# Nanobody substitutions against an Actinomycetes glutaredoxin

Target, glutaredoxin from Actinomycetes: MHEVTVMTREGCHACADAISDVRRICAELGVSWSEQDVDADPELRAEYGDRIPVFLIDGVEHGYWKIEEDRFRRALAR

Starting nanobody binder (both chains are numbered sequentially): QVQLVQSGGGLVQAGGSLRLSCAASVRLSDLLYMGWYRQAPGKQRELVADIDYNGDINYADSGKGRFTISRDNAKNTVYLQMNRLKPEDTAVYYCHARGLFSIRDTAWGQGTQVTVSS

This is the structural model for those sequences.
């Protein structure tokens, strides 16, 4: 039902734990997810590039930097 | 660049077992996650199982309880043990990996056919 996108970039050392959490939770809930390299699109770089990782649910920003697990699960449950 | 070389697969009777292997050209500790997808004719590629750098494992529902993912860090290799195979498991199985800090180090193996006959 929902779709999660993680905005990230090459060399993002801070992204690993967040991507791992998204991967785990989305697989558990059967939610599709993907990564988007913000540097592949100048508009994405301008919008998200200073705050990565950024998490979108159905194209709408949910949060950034770290996954807050209970909050993330509740957003995907509705 | 990460290269993934698959082995295993083939033809097996329903109820049988196969083990797929995927060797990476880098240490597994340099990968964020690695695992297996499959694609049957006319269907979308779907996750089967993966394991991340912390050792956390995902299993898709289709193989849960029948498939086991494991890794051998000394050999830079991930395994998918597939038991109690069904004709519905017939697909090309692809190894997939993502670099620990590099979205650009995503790689796919060449694919291996698994065919389960009734």
């Amino acid at each position: 039902m929902h779709e999660v996108t993680v905005m990230t970039r090459e060399g993002c050392h801070a992204c690993a734990d967040a991507i791992s959490d998204v991967r785990r939770i989305c697989a558990e809930l059967g939610v599709s997810w993907s990564e988007q390299d913000v540097d592949a699109d100048p508009e994405l770089r301008a919008e998200y590039g200073d705050r990565i990782p950024v998490f979108l649910i159905d194209g709408v920003e949910h949060g950034y930097w770290k996954i807050e697990e209970d909050r993330f699960r509740r957003a995907l449950a509705r | 660049q990460v290269q993934l070389v698959q082995s295993g697969g083939g033809l097996v009777q329903a109820g049988g077992s196969l083990r797929l292997s995927c060797a990476a050209s880098v240490r597994l500790s340099d990968l964020l996650y690695m695992g297996w997808y499959r694609q049957a004719p006319g269907k979308q590629r779907e996750l089967v199982a993966d394991i991340d750098y912390n050792g956390d494992i995902n299993y898709a529902d289709s193989g849960k309880g029948r498939f086991t993912i494991s890794r051998d860090n000394a050999k830079n290799t991930v395994y998918l043990q597939m038991n109690r195979l069904k004709p519905e498991d017939t697909a090309v199985y692809y190894c997939h990996a993502r670099g620990l800090f590099s979205i650009r180090d995503t790689a796919w193996g060449q694919g291996t056919q698994v065919t389960v006959s009734s």

All structures and binding outcomes here are computed predictions, not measurements.

## CDR1 and the neighboring loops

Problem: Would L32F with L100G be predicted to help or hurt the binder's interaction with the target?

Solution: Hurt, greatly. In the template (the best design so far, here the starting one), CDR1's L32 packs against A16 and I19 on a target helix, while CDR3's L100 grazes target A16. The mutant has no reliable pose. Phenylalanine may crowd the helix, or glycine may loosen CDR3. The template stays.

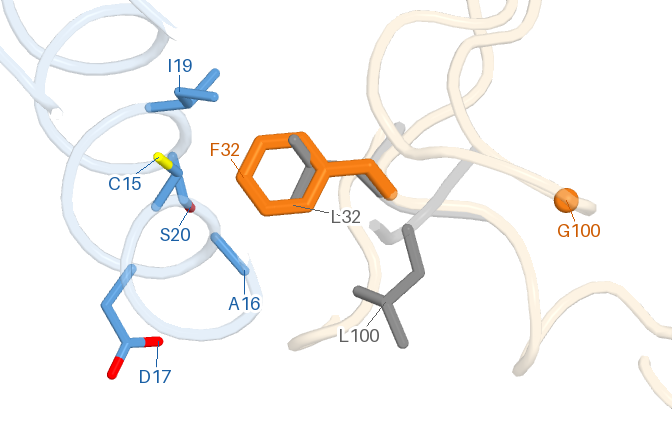
L32F and L100G laid onto the template's pose near target A16 and I19, with old side chains gray, new ones orange and target residues blue. Only one of the repeated predictions is pictured each time, with dashes for its possible hydrogen bonds; some don't hold up in repeat predictions, and the text doesn't count them.

Problem: Is the Y33H, I51E mutant expected to weaken or strengthen the association?

Solution: Weaken it, by a wide margin. Binder Y33 lies against target R23 and W33 and hydrogen-bonds to target E35; CDR2's I51 makes no lasting contact. The mutant cannot be placed confidently. Histidine shortens the ring's reach, and glutamate may disturb the nanobody's own packing. Neither is kept.

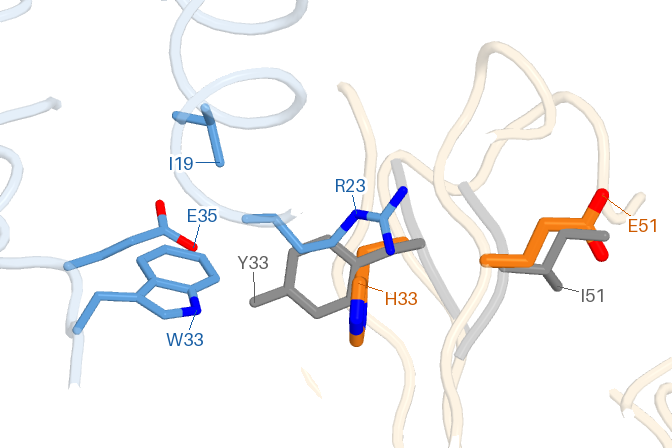
Y33H and I51E laid onto the template's pose, with target R23, W33 and E35.

Problem: What consequence do F101Y and T106R, both in CDR3, have for predicted binding?

Solution: Binding becomes stronger. Tyrosine keeps phenylalanine's backbone hydrogen bond to target G11 and its packing on H13, and also reaches A16. Binder R106 brushes target E35, where threonine had no steady contact, and binder I103 adds target Q36. Broader packing and a positive charge near an acidic strand could each contribute. This mutant becomes the template.

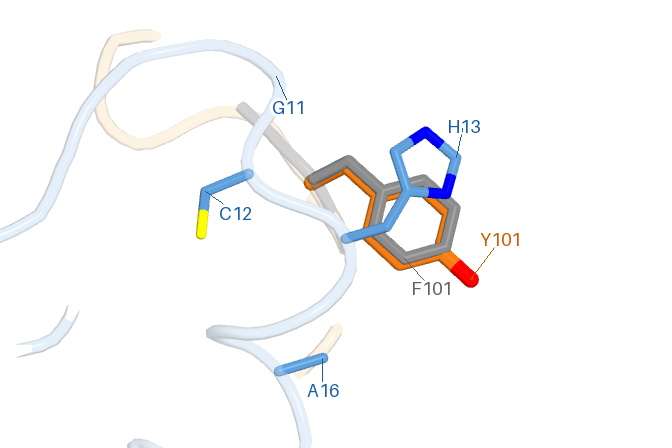
F101Y beside target G11, H13 and A16.

## The CDR2 edge and the CDR3 tip

Problem: Does the D56L, R104G mutant lose or gain predicted affinity relative to the template?

Solution: It loses a great deal. CDR2's D56 has a backbone hydrogen bond to target R23, whereas leucine packs on target R24. Glycine retains R104's backbone bond to target E10 but gives up the packing there and the salt bridge to target D37. Binder N58 and Y101 also lose target A27 and A16, respectively. Removing charges that complement the target probably costs more than leucine returns. The template stands.

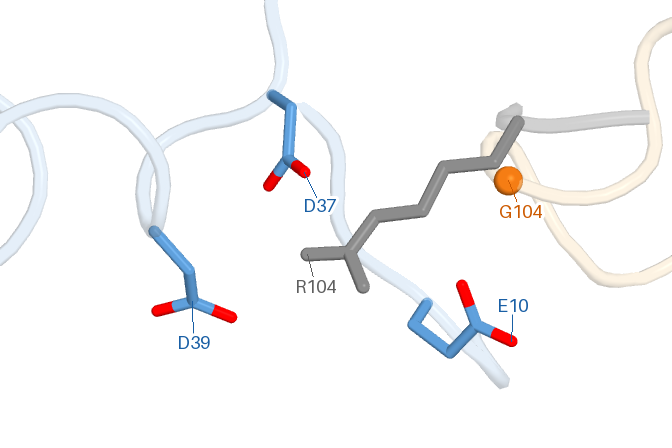
R104G with target E10, D37 and D39.

Problem: For the N58Y, L100I mutant, which way does computed binding move?

Solution: Sharply downward. Binder N58 rests on target A27 and L100 lightly touches target A16, but the mutant finds no dependable pose. Tyrosine may be too bulky beside the helix, or branched isoleucine may reshape CDR3. Both are dropped.

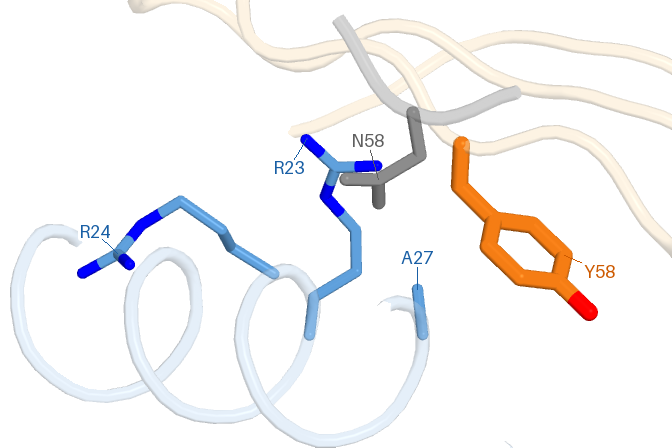
N58Y near target R23, R24 and A27.

Problem: How do Y33M and I103L rate as modifications to predicted binding?

Solution: Harmful, most likely. Methionine only skims target R23 and loses tyrosine's contact with target W33. Leucine keeps target T8 and D37 but trades the strand residues E35 and Q36 for the loop residues R9 and E10. Binder Y53 gains contacts, while N58 and Y101 each lose one. Thinner coverage of the target's strands may explain the decline. The template is unchanged.

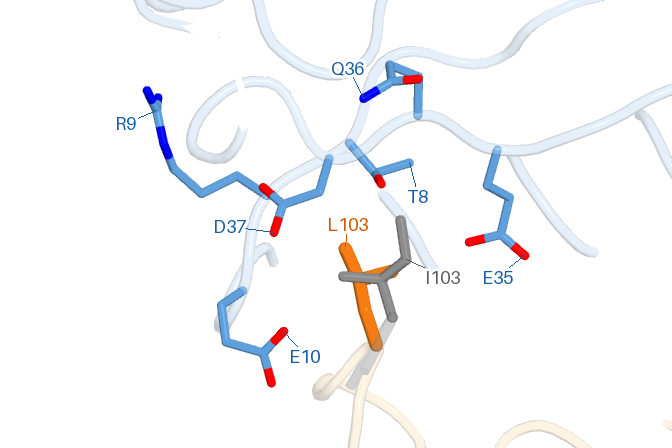
I103L among target T8, R9, E10 and E35 to D37.

Problem: Would N58D with I103K help or hurt the modelled interaction?

Solution: Hurt, badly. Binder N58 packs on target A27, and I103 on target T8, E35, Q36 and D37; no trustworthy pose emerges for the mutant. Lysine might seem suited to those acids, but the site may need compact nonpolar packing instead. Aspartate's share is unknown, and neither is retained.

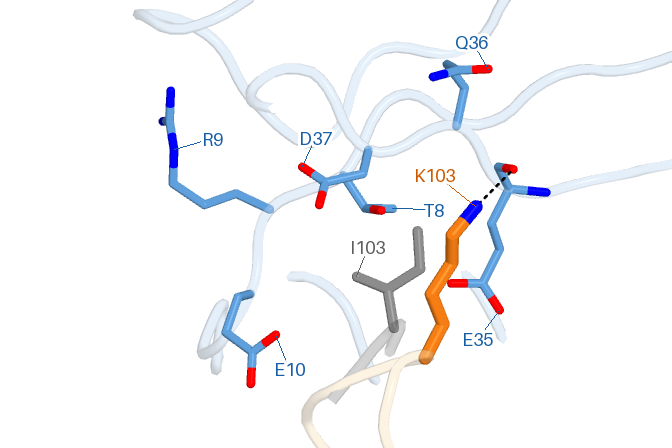
I103K with target T8 and E35 to D37.

Problem: Does the N58Y, I103P mutant weaken or strengthen the predicted association?

Solution: It weakens it greatly, leaving the binding geometry uncertain. Tyrosine adds bulk at target A27, while proline constrains the CDR3 backbone and shortens the side chain that covers the target's strands. Either could be responsible, and the template stays.

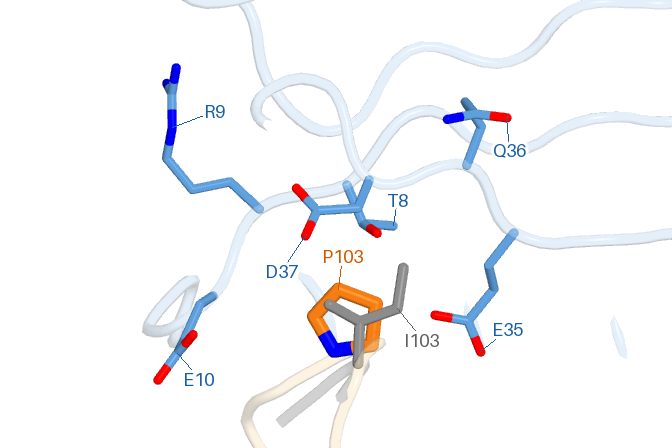
I103P beside target T8, E35 and D37.

## The CDR2 center and the CDR3 loop

Problem: What do D52N and Y101H do to computed binding?

Solution: It becomes much weaker. Binder D52 hydrogen-bonds to target S20 and both packs and forms a salt bridge with target R23; binder Y101 covers target H13 and A16. The mutant has no convincing pose. Asparagine cannot supply the charge, and histidine offers a smaller ring. Both are set aside.

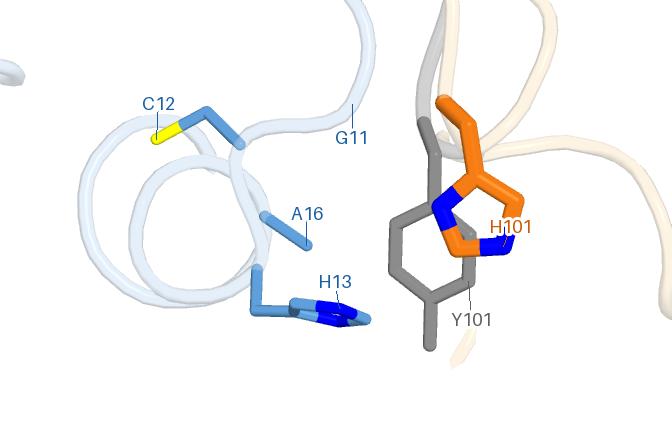
Y101H near target G11, H13 and A16.

Problem: Is the I103P, R106S mutant expected to lose or gain affinity?

Solution: It loses heavily. Proline only grazes target T8 and E35, where isoleucine packs on four strand residues, and serine drops arginine's light touch on E35. Binder S102 and R104 lose their hydrogen bonds to target E10, and Y101 leaves target A16. New contacts, including a salt bridge from R104 to target E10, apparently cannot compensate. The template holds.

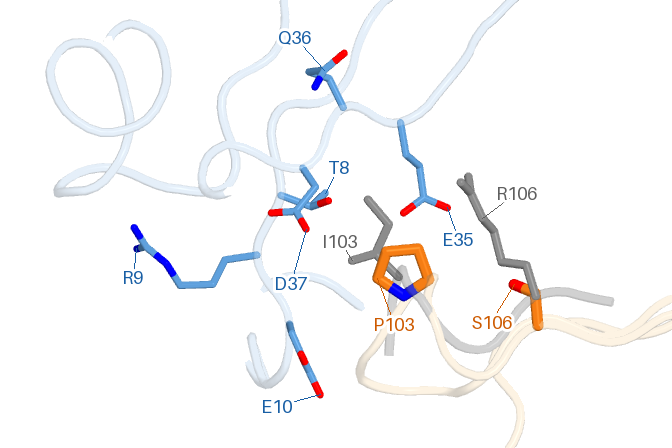
I103P and R106S with target T8, E10, E35 and D37.

Problem: In which direction do D52Y and L100V shift predicted binding?

Solution: Steeply downward, with no pose that can be trusted. Tyrosine puts a large neutral ring where aspartate pairs with target R23 and S20, a plausible cause. Valine also shortens the side chain beside target A16, so the blame cannot be assigned. Neither carries forward.

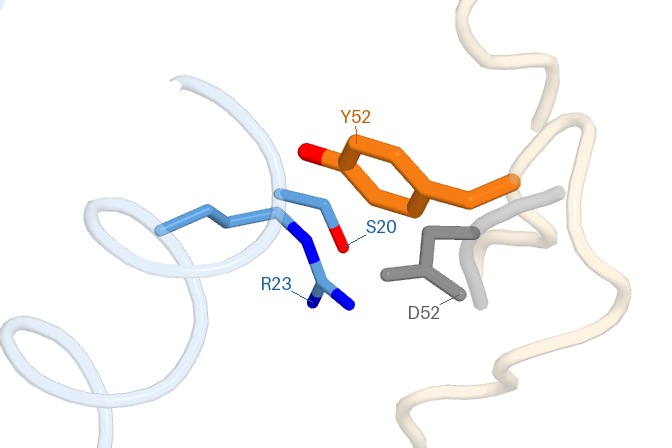
D52Y beside target S20 and R23.

Problem: How would you rate D52E with I103P for modelled binding?

Solution: Very harmful, most likely; the mutant's placement is unresolved. Glutamate keeps the charge that meets target R23, but its extra length may spoil the fit at target S20. Proline again replaces the isoleucine on the target's strands, so this does not show that glutamate alone is harmful. The template remains.

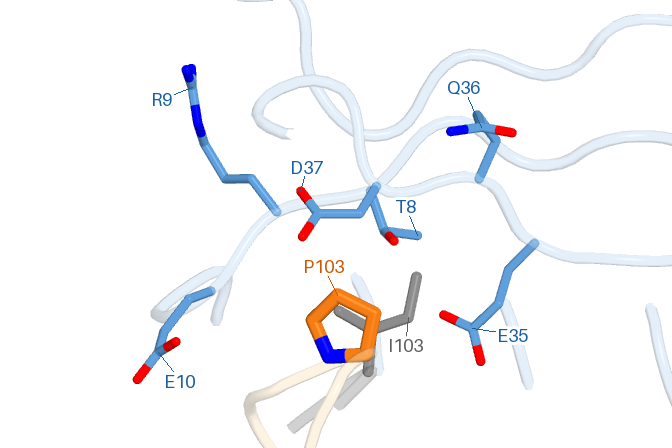
I103P against target T8 and E35 to D37.

## CDR1 and CDR2 along the target helix

Problem: Should Y33T with D50G help or hurt the predicted interaction?

Solution: Hurt, severely. Binder Y33 packs on target R23 and W33, and CDR2's D50 packs on the same arginine and forms a salt bridge with it. The mutant yields no credible pose, perhaps because two small residues leave R23 short of both cover and countercharge. Both are discarded.

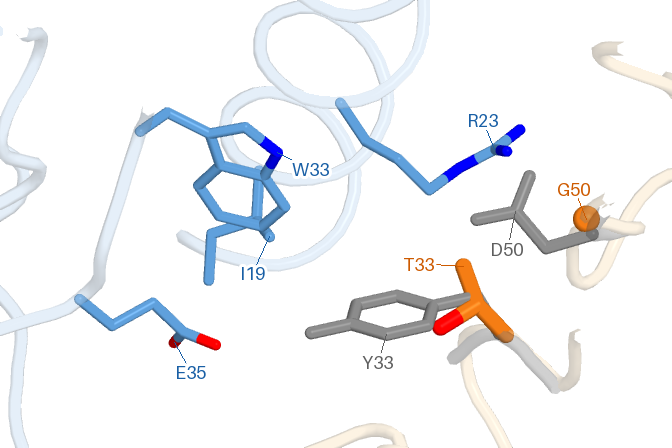
Y33T and D50G laid onto the template's pose near target R23 and W33.

Problem: Is the association expected to weaken or strengthen in the Y33L, N58F mutant?

Solution: It weakens. Leucine still packs on target R23 but misses target W33, while phenylalanine rests on target A27 as asparagine does. Binder Y53 picks up target A16 as Y101 loses it, and binder S102 loses its hydrogen bond to target E10. Leucine may cover too little, with phenylalanine adding no new partner. The template is kept.

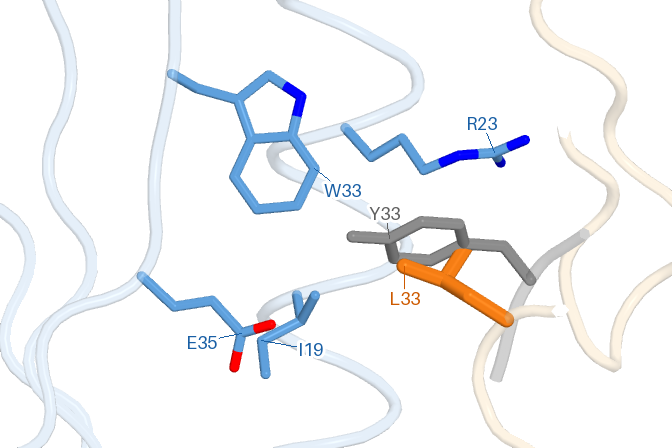
Y33L with target I19, R23 and W33.

Problem: What follows for predicted binding from L32V and Y53E?

Solution: Binding becomes far weaker, and no clear pose is found. Valine has less reach than leucine toward target A16 and I19. CDR2's Y53 hydrogen-bonds to target D17, which glutamate would probably repel. Neither substitution is adopted.

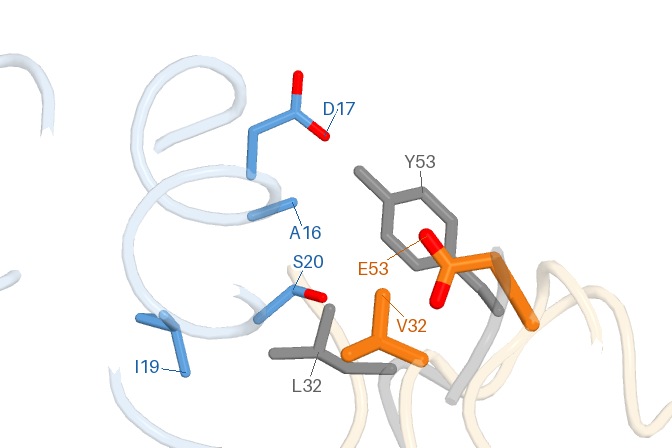
L32V and Y53E laid onto the template's pose by target A16, D17 and I19.

Problem: Does the Y53E, R98V mutant lose or gain computed affinity?

Solution: It loses a lot, and its orientation is uncertain. Glutamate again replaces the hydrogen-bond partner of target D17, while valine removes the arginine through which CDR3 forms a salt bridge with target E35. Both plausibly worsen the charge match. The template stays.

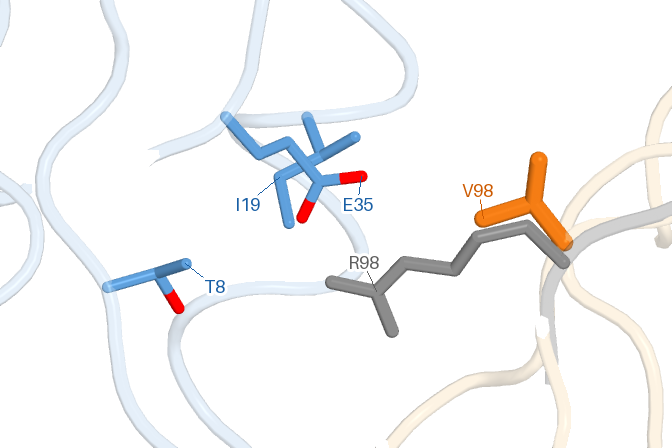
R98V laid onto the template's pose near target T8, I19 and E35.

Problem: For the N54Q, N58S mutant, which way does predicted binding go?

Solution: Upward: it improves. In CDR2, N54 brushes target D17 and S20, and glutamine brushes only D17. Serine exchanges N58's packing on target A27 for a hydrogen bond to target R23, and the binder's framework residue L47 takes over A27. Binder D56 swaps its backbone bond for salt bridges to target R23 and R24. The small serine may let CDR2 settle against these arginines, though glutamine could contribute. This mutant becomes the template.

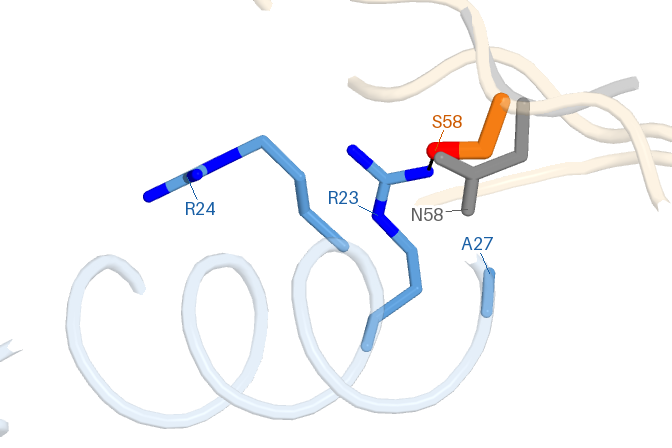
N58S with target R23, R24 and A27.

Problem: How do Y33F and Y101H rate for predicted binding?

Solution: Very harmful, most likely. Phenylalanine preserves the packing on target R23 and W33. Histidine keeps the contacts with target G11 and H13 and adds a hydrogen bond to H13, but loses A16. Binder R106 gains a salt bridge to target E35, while D56 loses both of its own. Those losses may matter, but the local contacts hardly explain so large a drop. Neither substitution is kept.

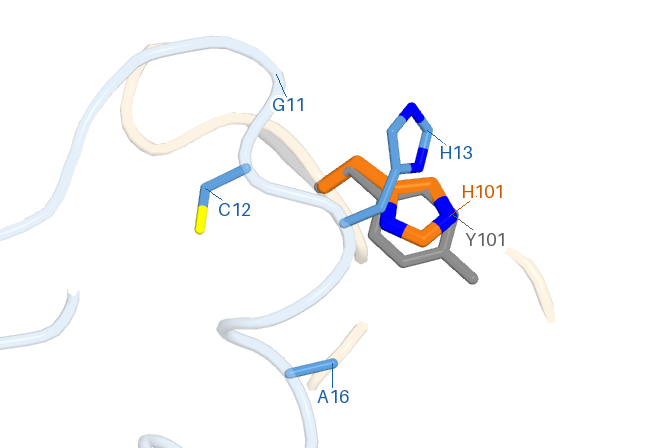
Y101H beside target G11, H13 and A16.

## The whole interface

The best design carries N54Q, N58S, F101Y and T106R. It is predicted to bind far better than the starting nanobody, with moderate confidence in its modelled interface.

Final sequence: QVQLVQSGGGLVQAGGSLRLSCAASVRLSDLLYMGWYRQAPGKQRELVADIDYQGDISYADSGKGRFTISRDNAKNTVYLQMNRLKPEDTAVYYCHARGLYSIRDRAWGQGTQVTVSS

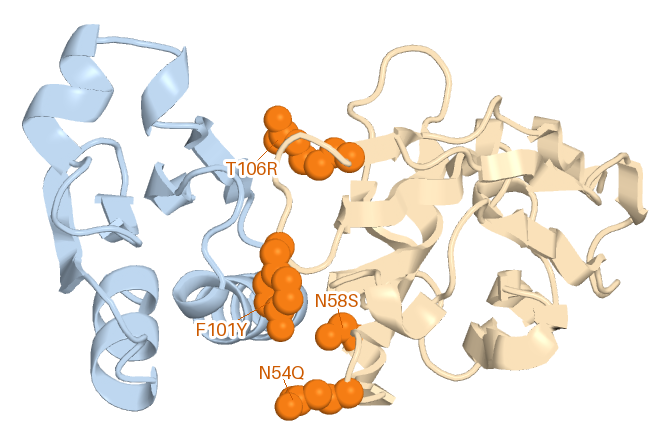
The final complex, target pale blue and binder pale orange, with side chains that differ from the start as orange spheres.

Because substitutions come in pairs, preferences at single positions are inferences. Along the target's helix, the predictions favor binder aspartates at 50, 52 and 56 around target R23 and R24, with a small hydrogen-bonding serine at 58. They favor leucine at binder 32 against target A16 and I19, and binder tyrosines at 33 (on target R23 and W33), 53 (on target D17) and 101 (on target H13 and A16).

On the acidic loop and strands, they favor isoleucine at binder 103 for packing, S102 for a hydrogen bond to target E10, and arginines at 98 and 104 opposite target E35 and D37, perhaps helped by R106.

They disfavor stripping these charges, placing an acid opposite target D17, aromatic bulk at binder 58, smaller rings or aliphatic side chains in place of the tyrosines, and proline or lysine at binder 103.